# A nanobody against the strands of a DUF3108 domain

The binder covered a face of β-strands on a DUF3108 domain-containing protein from a Gemmatimonadota bacterium, where hydrophobic and small residues lay among acidic and basic side chains. All structures and binding outcomes here were computed, and none came from an experiment.

Target sequence: MCFSKTMCSLLLTLPGGLYATGFGLPPEAAAAQVVDVDEGTFIVELDGRRMGTERFRIRRSGIGDNMRTIAQATLEIVEGGLGQTVQSGISTLGAGMSLDLYDVKVSAPSELSVLLERHGDRMVSVTSSETGVEEREYRQVQARTPTVLLDHFFAHHYFFITPYQAIGGTNLSVILPRPGGQSTGTLRMIGVEPLAFETVTVQAQRLELRLDGAVHEIWLDGQSRVLQVRIRSQGYLAQRITPPS

Starting nanobody: EVQLVESGGGLVQPGGSLRLSCAASGFIFSKYWMSWVRQAPGKGLEWVAVISLDGDTTDYVDSVKGRFTISRDNAKKSLYLQMNSLRAEDTAVYYCARVGLFGWEPSPSNIQVRGQGTLVTVSS

In silico complex, binder last:
Amino acid sequence: MCFSKTMCSLLLTLPGGLYATGFGLPPEAAAAQVVDVDEGTFIVELDGRRMGTERFRIRRSGIGDNMRTIAQATLEIVEGGLGQTVQSGISTLGAGMSLDLYDVKVSAPSELSVLLERHGDRMVSVTSSETGVEEREYRQVQARTPTVLLDHFFAHHYFFITPYQAIGGTNLSVILPRPGGQSTGTLRMIGVEPLAFETVTVQAQRLELRLDGAVHEIWLDGQSRVLQVRIRSQGYLAQRITPPS
Amino acid sequence: EVQLVESGGGLVQPGGSLRLSCAASGFIFSKYWMSWVRQAPGKGLEWVAVISLDGDTTDYVDSVKGRFTISRDNAKKSLYLQMNSLRAEDTAVYYCARVGLFGWEPSPSNIQVRGQGTLVTVSS
């Protein structure tokens, strides 16, 4: 809901952007500073068994060098009768979506949280668990090797590597915040192919990320929104319930 | 040593105004959503307001909409709550809180760190 019509009507610059839904609606007449990038649900499977869902939302605010892209997600997995909820948030800066902050909380079976924060050319991570508090540092290290983050079972995280897709391949430094580590991977564009959903088939751009001896296959729509992620060697598959419109 | 220190509470008559302040230290303030939560005597925590890291998105619990305004100054590492048209039911200890990047809406369960609080009393 707009807070008041008076607040909505006094900016004389033509609004050319998109509204965002969320905590507070921006005024109708405001500049397009908040954009809904994507929102949806993945079905998460492991070894052919449905494990649960990942619900997520990605929004973008600001412009130019001050642009922020923020993703929030909830993963709910049931395995062997045990439920687990994992909540996460990523904040990135600029058009290249440079990693700035990551926050994740696991509620069950044991509580775990990781807060990872950019301090200049380093990433500082604090992990809190039942056994105590650990601090780690990662170098955000090579000017020509972008640093990105992927966390376990979060398919929406692959959106944040899409600025680096290239036909000839791009080396990435990948932070793996749980259980903690950093590896080099190579991201390549493969091509466009059909991807089937229950009621529709869409044309999807497929990428491959080679990381730690595994191939992560990623399918994107025409706006680089993630439709599906598969890691065959790990039995992992996440597919959108429905493709975004 | 994350610290959040609230100030500006006090005794005020119904219909009056107060401005709460919160000074933050020990973390990079501009990277976090911030919130005000309150606890009325004998009650649980209630979320009051939330503000995005650069200040461009705010939201409020329905009972304070139009009366309260959350704001922040990232250069001063400070969070504010302007409270107008105060009512007796606004009497509570008010806490400045750092919010995690979780979920679709603010709630007390998203609080990572909070301060010691500042008491606001609205006497009828």
């Amino acid at each position: 809901m707009c807070f008041s019509k008076t607040m909505c009507s006094l900016l004389l610059t033509l609004p050319g952007g998109l509204y965002a839904t969320g905590f507070g609606l921006p005024p109708e007449a405001a500049a397009a500073q908040v954009v809904d990038v994507d929102e949806g649900t993945f079905i998460v499977e492991l070894d052919g068994r449905r494990m649960g869902t990942e619900r997520f939302r990605i929004r973008r605010s600001g412009i130019g060098d001050n642009m922020r892209t923020i993703a929030q997600a909830t993963l709910e997995i049931v395995e062997g009768g045990l439920g687990q909820t994992v909540q996460s948030g990523i904040s990135t800066l600029g058009a290249g979506m440079s990693l700035d902050l990551y926050d994740v909380k696991v509620s069950a079976p044991s509580e775990l949280s990781v807060l990872l924060e950019r301090h200049g050319d380093r990433m500082v991570s604090v992990t809190s668990s039942e056994t105590g508090v650990e601090e780690r540092e990662y170098r955000q290290v090579q000017a020509r090797t972008p640093t990105v983050l992927l966390d376990h079972f979060f398919a929406h995280h692959y959106f944040f590597i899409t600025p680096y897709q290239a036909i000839g391949g791009t080396n990435l430094s990948v932070i793996l915040p749980r259980p903690g580590g950093q590896s080099t991977g190579t991201l390549r564009m493969i091509g466009v192919e059909p991807l089937a959903f229950e009621t529709v088939t869409v044309q999807a751009q497929r990428l491959e990320l080679r990381l730690d001896g595994a191939v992560h296959e990623i399918w994107l729509d025409g706006q680089s929104r993630v439709l599906q992620v598969r890691i065959r060697s790990q039995g992992y598959l996440a597919q959108r319930i429905t493709p975004p419109s | 040593e994350v610290q959040l220190v609230e100030s500006g509470g006090g005794l005020v008559q119904p219909g009056g105004s107060l401005r709460l302040s919160c000074a933050a230290s020990g973390f990079i303030f501009s990277k976090y959503w911030m919130s005000w939560v309150r606890q009325a005597p004998g009650k649980g925590l209630e979320w009051v307001a939330v503000i995005s890291l650069d200040g461009d998105t705010t939201d409020y619990v329905d009972s304070v909409k139009g009366r309260f305004t959350i704001s922040r100054d990232n250069a001063k590492k400070s969070l504010y709550l302007q409270m107008n048209s105060l009512r007796a039911e606004d009497t509570a200890v008010y806490y400045c809180a750092r919010v995690g990047l979780f979920g679709w809406e603010p709630s007390p369960s998203n609080i990572q760190v909070r301060g010691q609080g500042t008491l606001v009393t609205v006497s009828s």

Residues were numbered sequentially along each chain, without an antibody numbering scheme. In the starting CDR1, K31 formed a salt bridge with target D100, and Y32 lay against target L101, L115 and E117. In CDR3, the binder's own L101 rested on target G89, I90 and L101, with binder F102 alongside. Each mutant was made from, and compared with, the best design so far, called the parent.

## CDR2, CDR3 and the aromatic side chains

Mutant 1 combined L53P in CDR2 with Q112R in CDR3, and predicted binding was improved. Binder L53 had leaned on target R68, whereas the proline found no lasting partner. At position 112, a hydrogen bond to target D103 became a salt bridge, joined by a hydrogen bond to target S113. The charge pairing looked favorable, but the whole binder also shifted, so neither change could be credited alone. Both were carried forward.

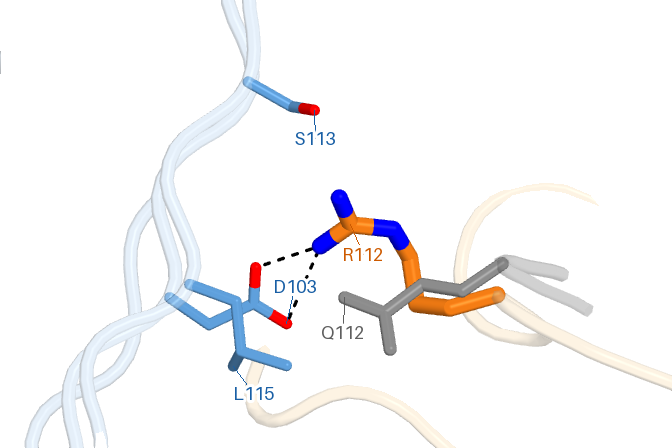
Q112R beside target D103, S113 and L115, with the old side chain in gray, the new one in orange and target residues in blue. These views use one predicted model apiece and draw its polar contacts as dashes; some don't hold up in repeat predictions, and the text doesn't count them.

Mutant 2, with T58M in CDR2 and F102N in CDR3, was predicted to bind far worse. Binder T58 had made no consistent contact, while F102 had spread over target Q87, S88, D103 and K105. The mutant could not be placed reliably on the target. Asparagine may have been a poor fit for the site the ring vacated, although methionine could also have contributed. The parent was kept.

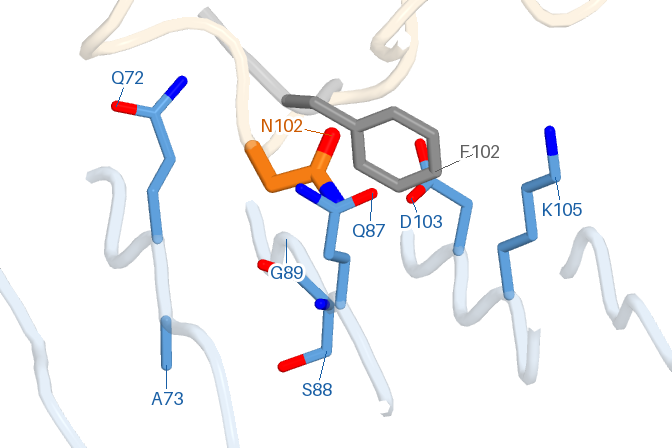
F102N among target residues including Q87, S88, D103 and K105.

In mutant 3, Y32F in CDR1 and W104S in CDR3 were together predicted to be strongly deleterious. The parent's Y32 had hydrogen-bonded to target E117, and its W104 had rested on target R59 and I70. Removing the tyrosine hydroxyl and the large indole at once may have cost this parent too much, but no dependable complex emerged to show why. Neither change was retained.

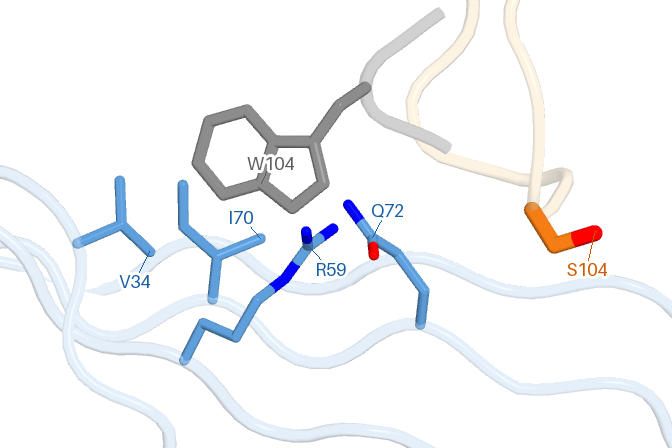
W104S, with the mutant laid onto the parent's pose, near target V34, R59, I70 and Q72.

## Around target R59, R68 and I70

Mutant 4 carried W33F in CDR1 and T57E in CDR2, and predicted binding was greatly improved. Neither original residue had engaged the target steadily. In a shifted pose, F33 met target I70, while E57 lay against target V34 and formed a salt bridge with target R59. Binder P53 and L101 also reached target I70, and P53 touched target R68.

A hydrophobic cluster around the isoleucine and a complementary charge beside the arginine were both plausible reasons for the gain, and their shares could not be separated. This mutant became the parent.

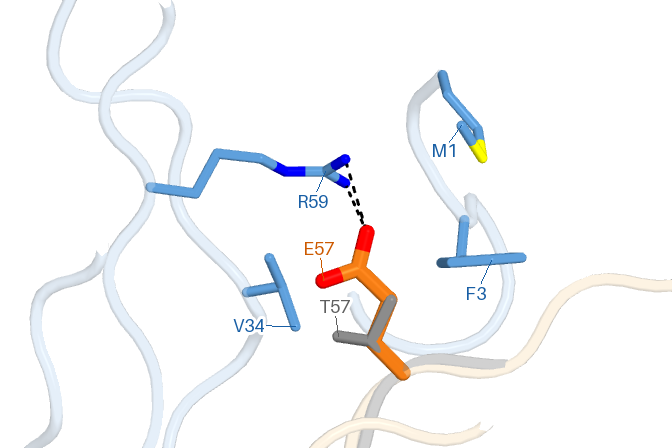
T57E, with the old binder laid onto the new pose, near target M1, F3, V34 and R59.

Mutant 5 introduced D54T and T58I, both in CDR2, and left predicted binding essentially unchanged. Binder D54 had formed a salt bridge with target R68. Threonine gave up the charge but stayed against that arginine and hydrogen-bonded to target S61, while binder D56 gained a hydrogen bond to the backbone of target G62. These contacts may have offset the lost ion pair. Position 58 still had no steady partner, and the parent stood.

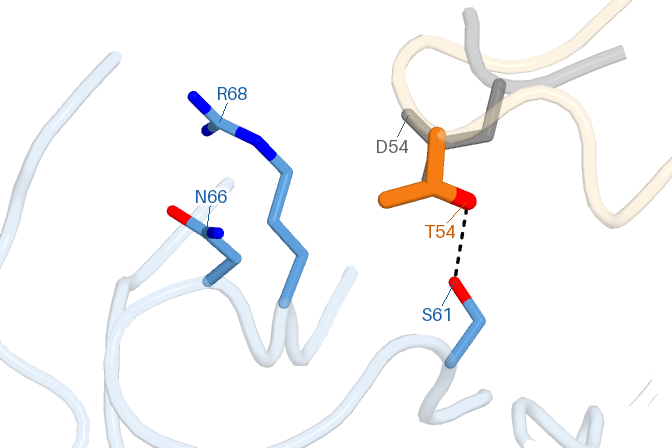
D54T beside target S61, N66 and R68.

For mutant 6, the pairing of P53Q in CDR2 with W104V in CDR3 was predicted to be neutral. Glutamine kept the proline's contact with target R68 and exchanged packing on target I70 for a hydrogen bond to target S91. Binder W104 had only grazed target R57, R59 and Q72 in this parent, and valine similarly skimmed target R55 and R57, so there was probably little packing to lose. The changes were not adopted.

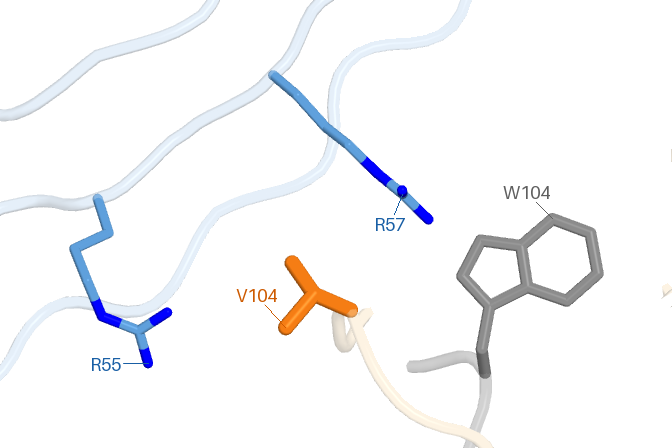
W104V, with the old binder laid onto the new pose, near target R55 and R57.

## The strand bearing target D100 and D103

Mutant 7 paired K31G in CDR1 with L101V in CDR3, and predicted binding was sharply reduced. Binder K31 had supplied the salt bridge to target D100 and a hydrogen bond to the backbone of target R118. Binder L101 had nestled among target I70, G89, I90, S91, L101 and D103.

The mutant had no trustworthy binding geometry. Glycine could not replace the lysine's charge, and the shorter, β-branched valine may have failed to fill the space over the target's glycine. Either loss might have been responsible, and both changes were discarded.

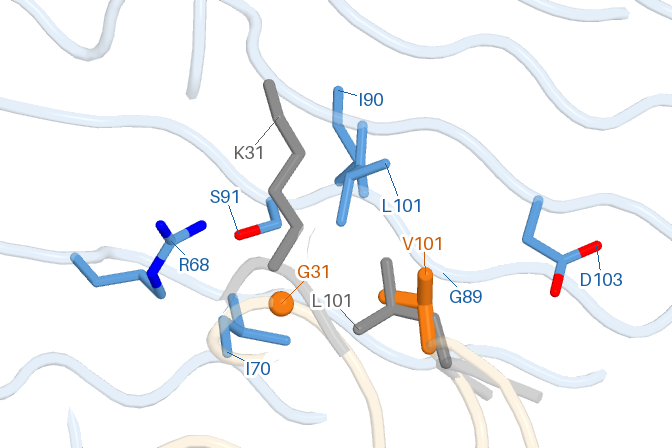
L101V and K31G, with target residues including I70, G89, I90, L101 and D103.

Mutant 8, bearing G100A and R112Q in CDR3, was predicted to bind better. Position 100 only brushed target D103 before and after. Binder R112 had paired with that aspartate but also sat near the positive charge of target K105, and the restored glutamine hydrogen-bonded to the aspartate without that repulsion. Binder F102 also regained contact with target V104.

Relief of charge repulsion or a stiffer loop with alanine could have explained the gain. The result also cautioned against crediting arginine for the outcome of mutant 1. Both changes entered the parent.

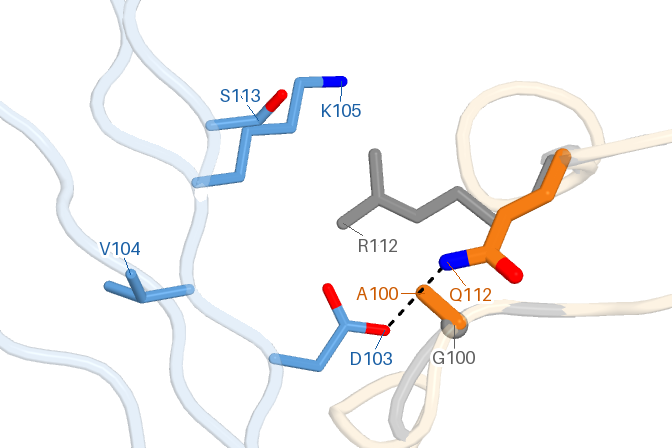
R112Q and G100A near target D103, V104, K105 and S113.

## The rim and center of the interface

With E57D in CDR2 and W104F in CDR3, mutant 9 was predicted to bind about as well as the parent. Aspartate, although shorter, preserved both the contact with target V34 and the salt bridge to target R59. Phenylalanine lay on target F56 and R57 as tryptophan had, and also reached target Q72. These conservative changes apparently did the same work as the originals, and the parent remained.

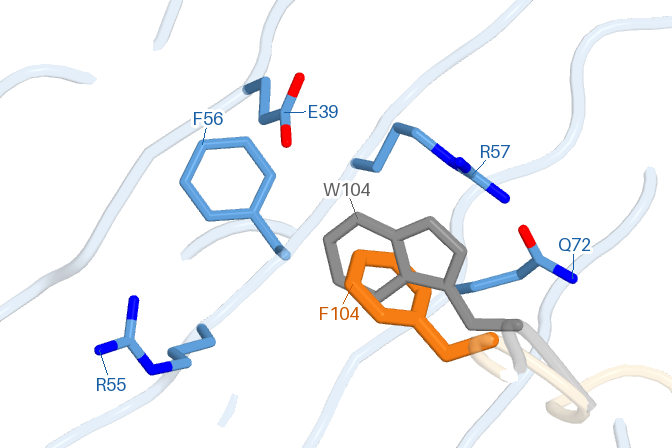
W104F beside target E39, R55, F56, R57 and Q72.

Mutant 10 brought together Y32S in CDR1 and L101H in CDR3, a combination predicted to be highly deleterious. Binder Y32 had covered target L101 and L115 while hydrogen-bonding to target E117, and binder L101 had occupied the patch around target G89 and I90. No reliable complex was obtained. Serine was probably too small to cover the leucines, and histidine may have been too polar or awkwardly shaped for its site, but their effects were not isolated. The mutant was dropped.

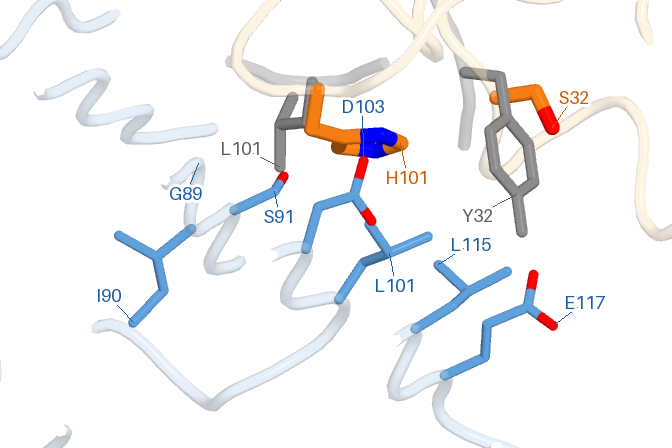
L101H and Y32S, with target residues including G89, I90, L101, L115 and E117.

Mutant 11 altered CDR3 through W104F and E105T, and predicted binding was effectively unchanged. Phenylalanine stayed on target R57 but no longer lay against target F56. Neither glutamate nor threonine at position 105 held on to the target, which suggested that this stretch of the loop was peripheral. The parent was retained.

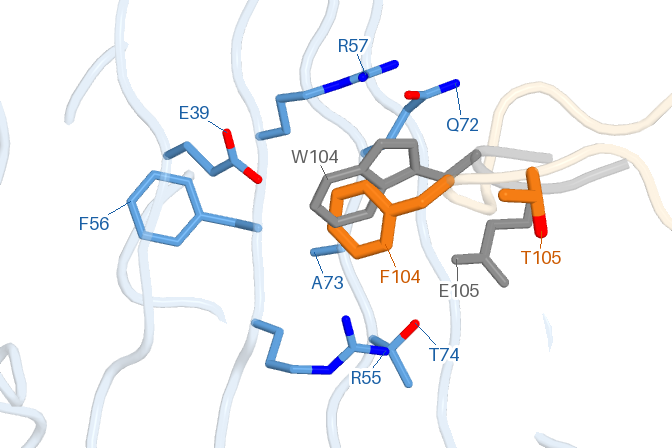
W104F and E105T near target residues including R55, F56, R57 and Q72.

The CDR1 changes Y32F and F33M in mutant 12 were predicted to be neutral. Binder F32 lost the hydrogen bond to target E117 but lay against it and still covered target L101 and L115. M33 gave up the packing on target I70 and merely skirted target Q72. The tyrosine hydroxyl therefore seemed dispensable in this parent, which stayed in place. Y32F had also been part of mutant 3, so that loss may have depended on its companion change or on the earlier background.

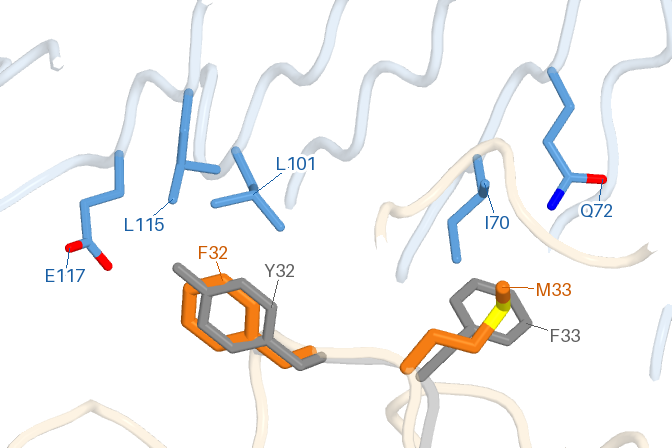
Y32F and F33M beside target I70, Q72, L101, L115 and E117.

## The CDR3 loop and flanking contacts

Mutant 13 made the CDR3 changes F102S and W104G, with little difference in predicted binding. Serine lost the ring's contacts with target V104 and K105, yet remained against target Q87 and S88 and hydrogen-bonded to target D103 through its side chain and backbone. Glycine left target F56 and R57 and made only glancing contacts. The new polar bonds may have compensated for the lost packing. Despite mutant 2, an aromatic residue at 102 did not appear essential in this background. The parent was not replaced.

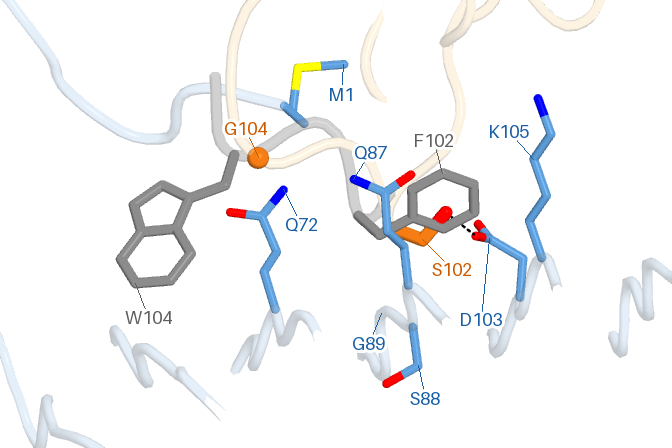
F102S and W104G, with target residues including Q72, Q87, S88, D103 and K105.

Mutant 14 contained E57T in CDR2 and A100S in CDR3, and was predicted to bind worse. Threonine lost the salt bridge to target R59 and scarcely reached target V34. Serine at 100, like alanine, only brushed target D103, and binder W104 gained a hydrogen bond to target T74. Loss of the negative charge was the likelier cause, consistent with the tolerance of aspartate at 57, though an effect of serine could not be excluded. Neither change was kept.

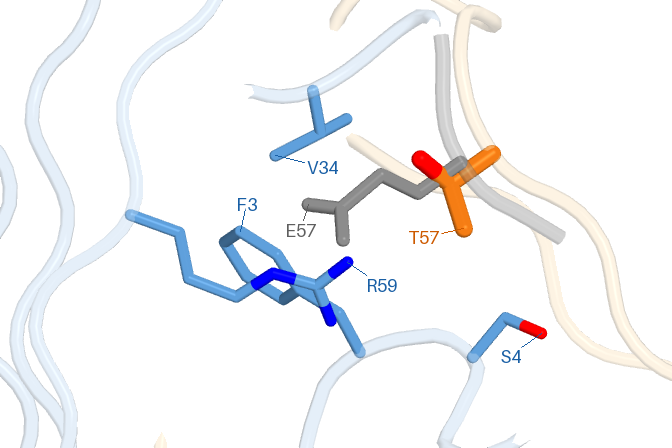
E57T near target F3, S4, V34 and R59.

In mutant 15, S30Q in CDR1 and G103H in CDR3 left predicted binding about level with the parent. Position 30 made only marginal contact with target R68 as either residue. At 103, a faint contact with target Q72 became a hydrogen bond from the binder's backbone. Neither larger side chain seemed to add useful packing, and the parent was kept.

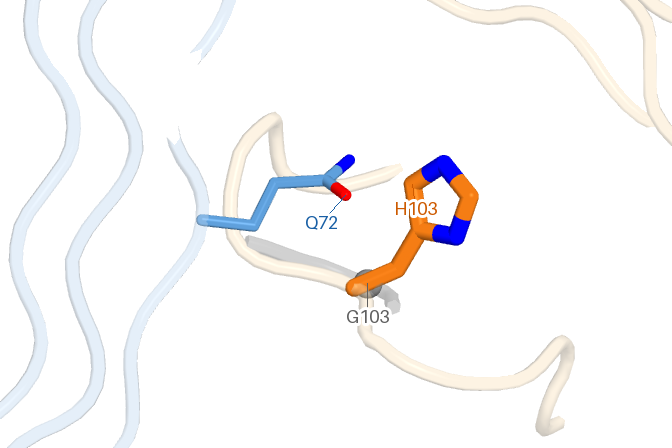
G103H beside target Q72.

## The interface as a whole

The best design was mutant 8, which was predicted to bind far better than the starting nanobody. It carried W33F, L53P, T57E and G100A, with position 112 returned to glutamine, and its interface was modelled with confidence.

Final nanobody: EVQLVESGGGLVQPGGSLRLSCAASGFIFSKYFMSWVRQAPGKGLEWVAVISPDGDETDYVDSVKGRFTISRDNAKKSLYLQMNSLRAEDTAVYYCARVALFGWEPSPSNIQVRGQGTLVTVSS

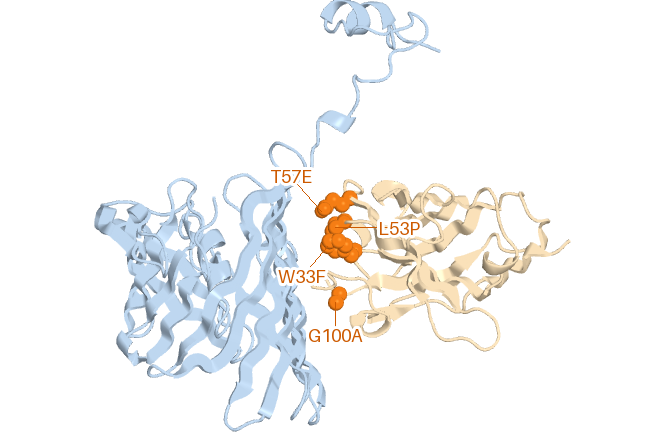
The final complex, with the target in pale blue, the binder in pale orange and the side chains changed by W33F, L53P, T57E and G100A as orange spheres.

The predictions favored a hydrophobic center, with binder L101 over target G89 and I90 and an aromatic ring at binder position 32 over target L101 and L115. Binder F33 and P53 added packing on target I70, though each could be replaced. Around this center they favored complementary charges, namely lysine at 31 for target D100 and glutamate or aspartate at 57 for target R59. Where target D103 lay beside K105, they preferred neutral glutamine at 112, tested together with alanine at 100.

Binder positions 30, 54, 103, 104 and 105 accepted substitutions in the later parents, and position 102 accepted phenylalanine or a hydrogen-bonding serine. The predictions argued against removing the acid at 57, and most strongly against K31G with L101V, Y32S with L101H and, in an early parent, T58M with F102N and Y32F with W104S. Because every change came with a partner, these preferences for individual positions remained inferences.